# Binder edits along the edge of a universal stress protein

A tyrosine just after the target's first methionine marked one end of the site, beside a nonpolar patch and the C-terminal strand. The target was a universal stress protein from Secundilactobacillus, and the binder was a 92-residue minibinder.

Target sequence: MYNHIVVPLDGSHNSKLALSEALKLVKQFHAELTIVHVADDKRLIYTVTGTGIANTGGYYKELNERATSILAEGQKMAGDAGVTAKTEILHGSPKQVIAVEYPENHNVDLIVMGKSGTDAIDRLLVGSTTAAVVRNALTNVLVIAEPTNG

Starting binder: MSEKMEKIVARLKERGLLSESVEPAKETSVKDGKEQYGFYNKETGMSVVFKEPPSKDMVILLRAVDPNLASVDVDKFLEEFNEIKKEVEEEQ

In silico complex, binder last:
């Protein structure tokens, strides 16, 4: 039984498609839905230590505002579908957080995520974050993309 | 890619239990000694990777990947899958 479904959103079209599909599954399984956004603050550490001068307060504020905006859109999508969803801003490396850290600590049964990548060979490739999650997660993973008319 | 999954998917198609557009997902080969069960549908662009052998909930989830399964009884699909899996394993 799938009781807890997690959808990572990053603002991309494919991540929103993943949420749309997850909303159908939530209704079908009567599952709990959590929408997450991973703020990659590992990149901030390298930027600041490289320069040694920058005030990081503005960057953290921008990351938080972006995460809040992405999750607000996800919350609106869930509400329009009649689904109550929990939203969370997570911090760290998207690959590790989505595949391992969050599911281990929150009894996640299914990860539903978008196929990333926008180049001409996308139907043969999965984005690096999604590929790492599929490879390393201990939970089942559903990957969503637009159909190819190939 | 797991030769086992290629045979299983092919036989499921022969029995009308999967759309012709469904292929084994690339991530379904044996990894670190563990079997994974992955399905990719080139018409929908969707895939799912299961970390354990099929259960009823897995068949229901697979319907999201292959709409053809909406017309297939879940218990029947699971029975046929397990029969095919056994046949393929006995050939190897």
């Amino acid at each position: 039984m799938y009781n807890h479904i997690v959808v990572p959103l990053d603002g991309s079209h494919n991540s929103k498609l993943a949420l749309s599909e997850a909303l159908k599954l939530v209704k079908q399984f009567h599952a709990e839905l959590t929408i997450v956004h991973v703020a990659d603050d590992k990149r901030l550490i390298y930027t600041v230590t490289g320069t040694g001068i920058a005030n990081t307060g503005g960057y953290y504020k921008e990351l938080n505002e972006r995460a809040t905006s992405i999750l607000a859109e996800g919350q609106k999508m869930a509400g329009d579908a009649g689904v109550t969803a929990k939203t969370e801003i997570l911090h760290g490396s998207p690959k590790q957080v989505i595949a391992v850290e969050y599911p281990e600590n929150h009894n996640v049964d299914l990860i539903v995520m978008g196929k990333s990548g926008t180049d001409a060979i996308d139907r043969l490739l999965v984005g690096s974050t999604t590929a790492a999650v599929v490879r390393n997660a201990l939970t089942n993973v559903l990957v969503i993309a637009e159909p190819t008319n190939g | 890619m797991s030769e086992k999954m290629e045979k299983i998917v092919a036989r499921l198609k022969e029995r009308g239990l999967l759309s012709e557009s469904v292929e084994p997902a690339k991530e379904t080969s044996v990894k670190d000694g563990k079997e994974q069960y992955g399905f990719y549908n080139k018409e929908t662009g969707m895939s799912v990777v299961f970390k354990e052998p099929p259960s009823k909930d897995m068949v229901i989830l697979l319907r999201a990947v292959d709409p053809n399964l909406a017309s297939v009884d879940v218990d029947k699909f699971l029975e046929e899958f397990n029969e095919i899996k056994k046949e393929v394993e006995e050939e190897q």

All structures and effects on binding were computed, reflecting a prediction model's assessment of the interface rather than measurement.

At the start, the binder's third strand paired with the target's C-terminal strand, with binder S47 and V49 bonding to the backbones of target V143 and V141. On the binder's third helix, D57 and L61 rested against that tyrosine, Y2. Each design was compared with the template, meaning the best design so far.

## The third strand and its neighbours

With K26F+E43K, the binder was predicted to bind more readily, and both loop edits entered the template. Binder F26 formed a backbone hydrogen bond with target R123, where lysine had made no lasting contact, while position 43 still only grazed target P147. Neither edit was tested alone.

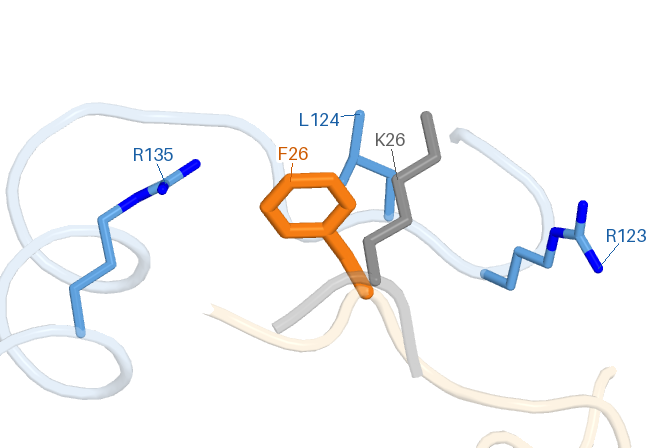
K26F near target R123, L124 and R135, with the old side chain gray, the new one orange and target residues blue. The close-ups each come from a single predicted structure, whose polar contacts are dashed; the text counts only contacts that most of the models share.

Predicted binding after M46Y+D57I was reduced, and the template stood. The strand tyrosine kept methionine's contacts with target E21 and I144 and added A145. In the helix, isoleucine lost the aspartate's hydrogen bond and packing with target M1, a plausible cost.

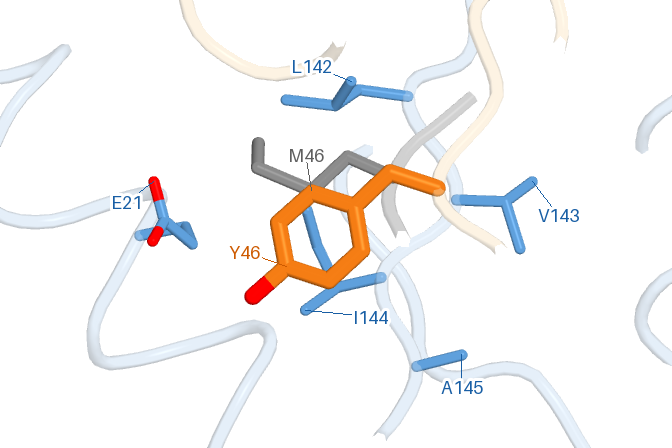
M46Y beside target E21, I144 and A145.

Per the model, binding after G45V+D57F moved downward, so neither edit was kept. The strand valine gained packing against target A145 and P147 and a backbone bond to A145. Phenylalanine reached target Y2, N3 and F29, but again the bond to M1 disappeared.

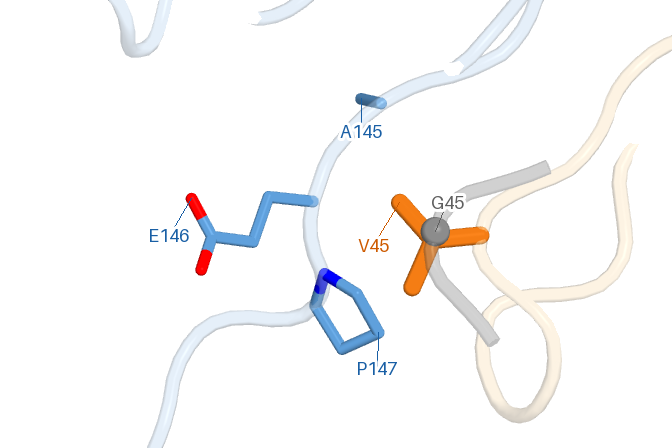
G45V beside target A145, E146 and P147.

For T28F+M46N, the expected strength of binding grew, and this design became the template. Asparagine left target E21 but stayed against I144 and hydrogen-bonded to the A145 backbone, while binder A64 gained contact with target E21 and L142. Binder F28, in the second helix, made no consistent contact, though an indirect contribution remained possible.

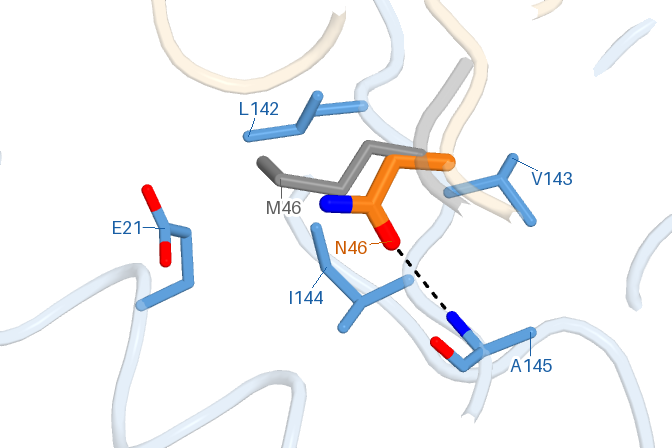
M46N beside target E21, I144 and A145.

The S47L+M58V design was modelled as roughly equivalent to the template and was not adopted. Leucine kept the backbone pairing with target V143 and added packing there, while helix position 58 stayed peripheral. Binder K43 gained a bond to target T148, but binder V48 lost contact with target L142, so the changes may have cancelled.

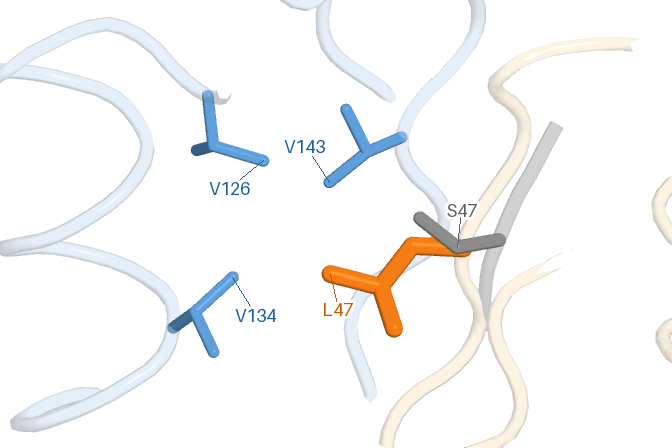
S47L near target V126, V134 and V143.

## Around the ends of the paired strands

Carrying K43F+K51M, the binder was predicted to bind far less readily, and both edits were dropped. Binder K51, just past the strand, had hydrogen-bonded to the backbones of target V134 and A137, something methionine's side chain could not do. That loss, along with binder V49's packing on target V134, probably outweighed the new backbone bond from binder F43 to target T148.

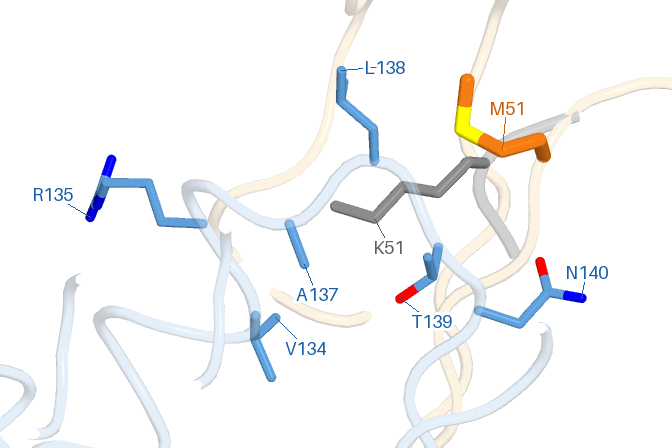
K51M beside target V134, A137, T139 and N140.

Computed binding after N46H+I60E was reduced, leaving the template unchanged. Histidine preserved asparagine's contacts and added packing on target A145. In the helix, glutamate hydrogen-bonded to target Q28 but put a charge against F29, which may have suited that aromatic ring less than isoleucine had.

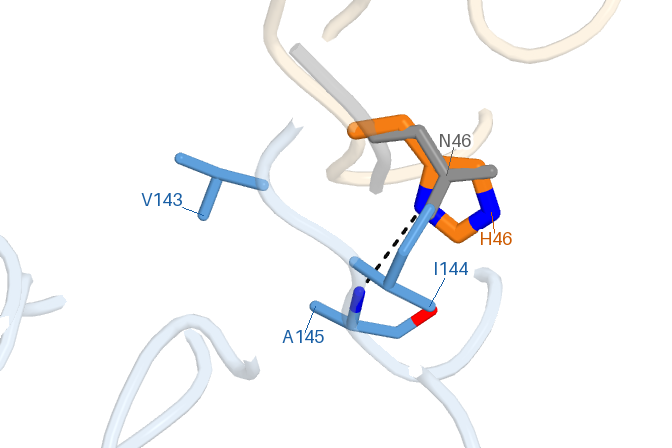
N46H beside target V143, I144 and A145.

After E52Q+P54V, modelled binding moved downward, and these loop edits were discarded. Binder position 52 only brushed target N140 before and after, and position 54 had no regular partner. The contacts did not explain the decline.

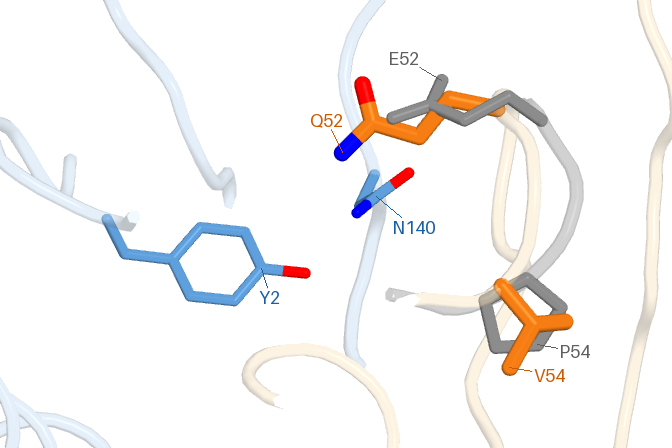
E52Q+P54V with target Y2 and N140.

For Q36M+N46I, predicted binding strengthened, and both edits joined the template. Isoleucine gave up the bond to target A145 and lay against E21, L142 and I144; its branched, nonpolar shape plausibly suited both the strand and that surface. Binder loop position 36 remained marginal. Binder K42 and G45 gained backbone bonds to target T148 and A145, and binder L61 reached target L142, although binder K51 and A64 lost some packing.

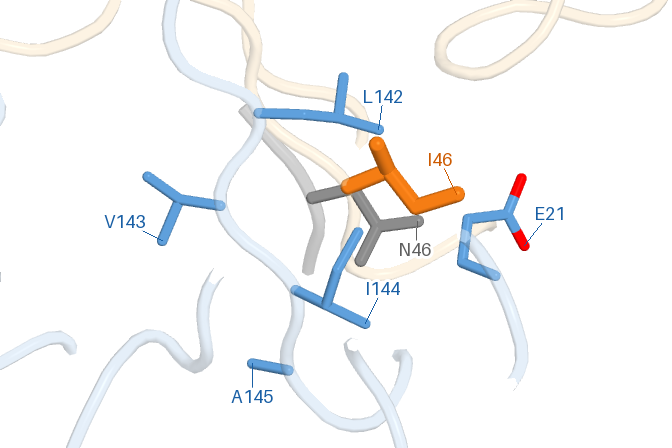
N46I beside target E21, L142 and I144.

## The third helix and the loops

With F26Y+L61V, the binder was expected to bind far less readily, and the template stood. Binder F26 had by now settled against target V126, V134 and V143, whereas tyrosine held no stable contact, perhaps because its hydroxyl suited that nonpolar patch poorly. The shorter valine no longer reached target L25, and the backbone bonds from binder K42 and G45 also vanished. Either edit could have been responsible.

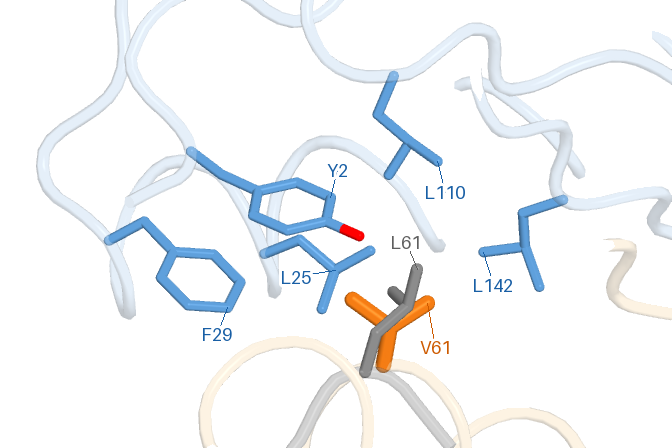
L61V among target Y2, L25, F29, L110 and L142.

Predicted binding after F28D+K51L was sharply reduced, and the pair was rejected. The model could not place this binder reliably, so its new contacts were unknown. Leucine could not supply lysine's side-chain bonds to target V134 and A137, but the aspartate, replacing a ring that had skimmed target R135, may also have mattered.

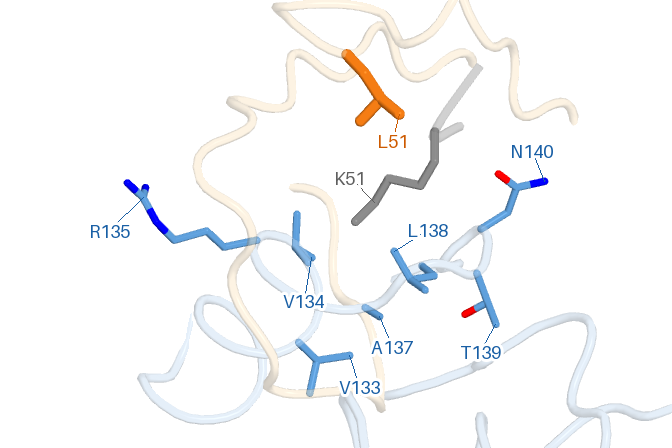
K51L, overlaid on the template's pose, near target V134, A137 and N140.

According to the model, I46M+D57W moved binding downward, and neither edit was retained. Methionine touched the same target residues as isoleucine. Tryptophan lay against target M1, Y2 and F29 without the hydrogen bond to M1, echoing the earlier aspartate replacements, and binder L61 lost contact with target L142.

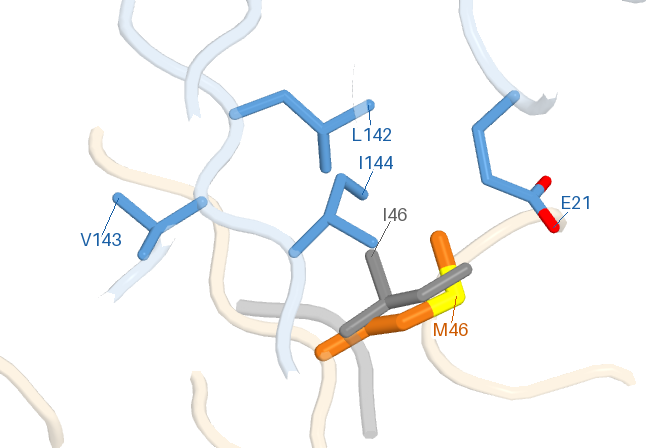
I46M beside target E21, L142 and I144.

## Side chains along the strand edge

For F50R+E52D, computed binding strength persisted at about the same level, and the template was kept. At the strand's end, arginine packed against target N140 as phenylalanine had and added a hydrogen bond, while aspartate made no lasting contact. Binder K51 lost its bonds to target V134, A137 and N140. New contacts may have compensated, including a salt bridge from binder E27 to target K115 and packing of binder F28 on target V126.

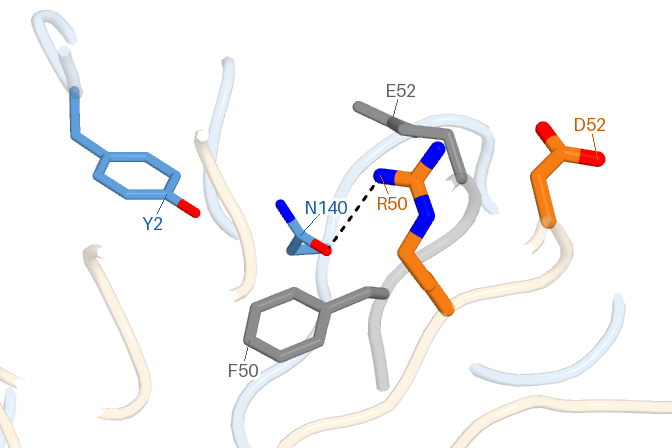
F50R+E52D with target Y2 and N140.

The F50I+E52I design, set against the template, was a far weaker predicted binder and was set aside. Both original residues had sat near target N140, with only the phenylalanine packed against it. No dependable pose emerged for the isoleucine pair, so contacts could not explain the loss.

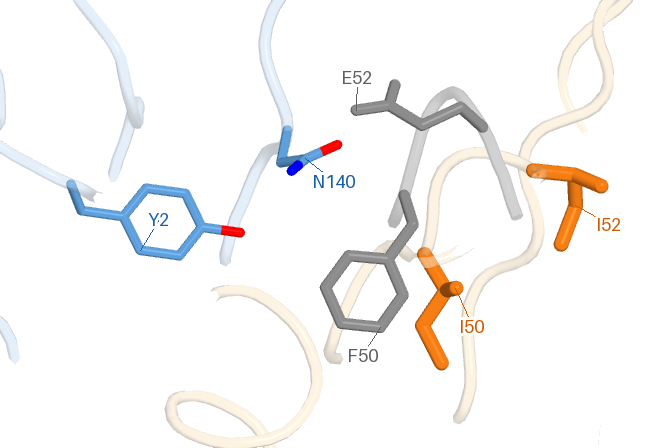
F50I+E52I, overlaid on the template's pose, with target Y2 and N140.

Given F26M+S47M, the binder was predicted to bind less readily, and neither edit was carried forward. Binder M47 kept its backbone pairing and added packing on target V143, as leucine had. Binder M26 lost the ring's contacts with target V126, V134 and V143, making it the likelier cause, even though binder F28 gained contact with target V126 and A131.

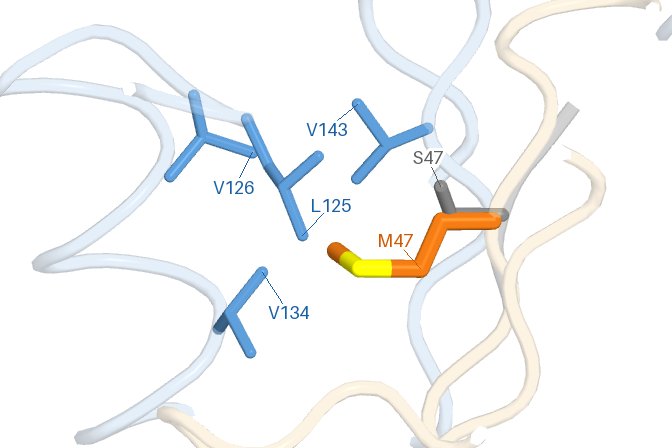
S47M near target L125, V126, V134 and V143.

Modelled binding after D32Y+G45W was greatly reduced, and the template stayed. Binder position 32, in the second helix, had no steady contact in either form. Tryptophan kept glycine's backbone bond to target A145 and leaned on P147, but binder K42 lost its bond to target T148. Added bulk may have disturbed this end of the pairing.

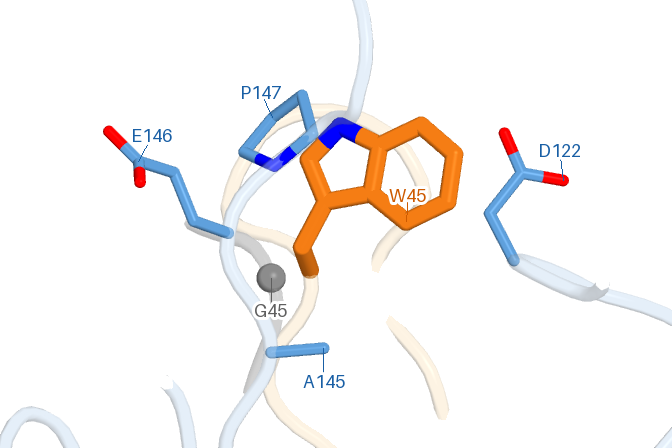
G45W near target D122, A145, E146 and P147.

## The whole interface

The best design carried K26F+T28F+Q36M+E43K+M46I. It was predicted to bind far better than the starting binder, with a confidently modelled interface.

Final binder: MSEKMEKIVARLKERGLLSESVEPAFEFSVKDGKEMYGFYNKKTGISVVFKEPPSKDMVILLRAVDPNLASVDVDKFLEEFNEIKKEVEEEQ

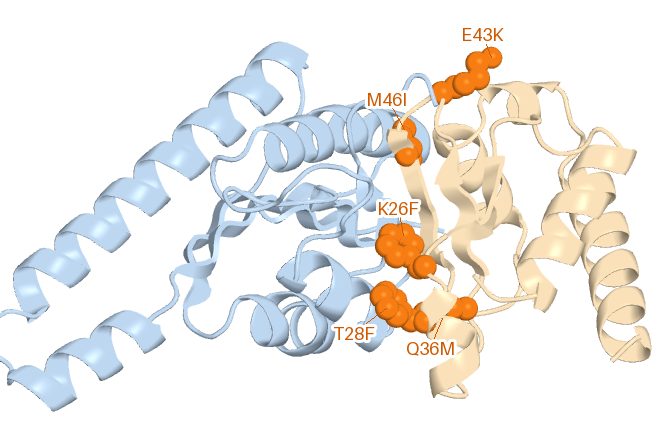
The final complex, with the target pale blue, the binder pale orange and side chains that differ from the start as orange spheres.

The predictions favored a binder whose backbone paired with the target's C-terminal stretch through positions 42, 45, 47 and 49. On and around that strand, they favored a small G45, a branched nonpolar I46 against target L142 and I144, phenylalanine or arginine at 50 beside target N140, and a hydrogen-bond donor such as K51 facing the backbones of target V134 and A137. On the flanks, they favored binder F26 on the target's valine patch, binder D57 bonded to target M1, and nonpolar binder I60 and L61 around target F29.

Designs fared worse in prediction when they replaced binder F26, put nonpolar residues at 51 or 57, enlarged G45, charged position 60, shortened L61 or placed isoleucines at 50 and 52. Because every edit came paired with another, these preferences remained inferences, best supported where different substitutions at one position pointed the same way.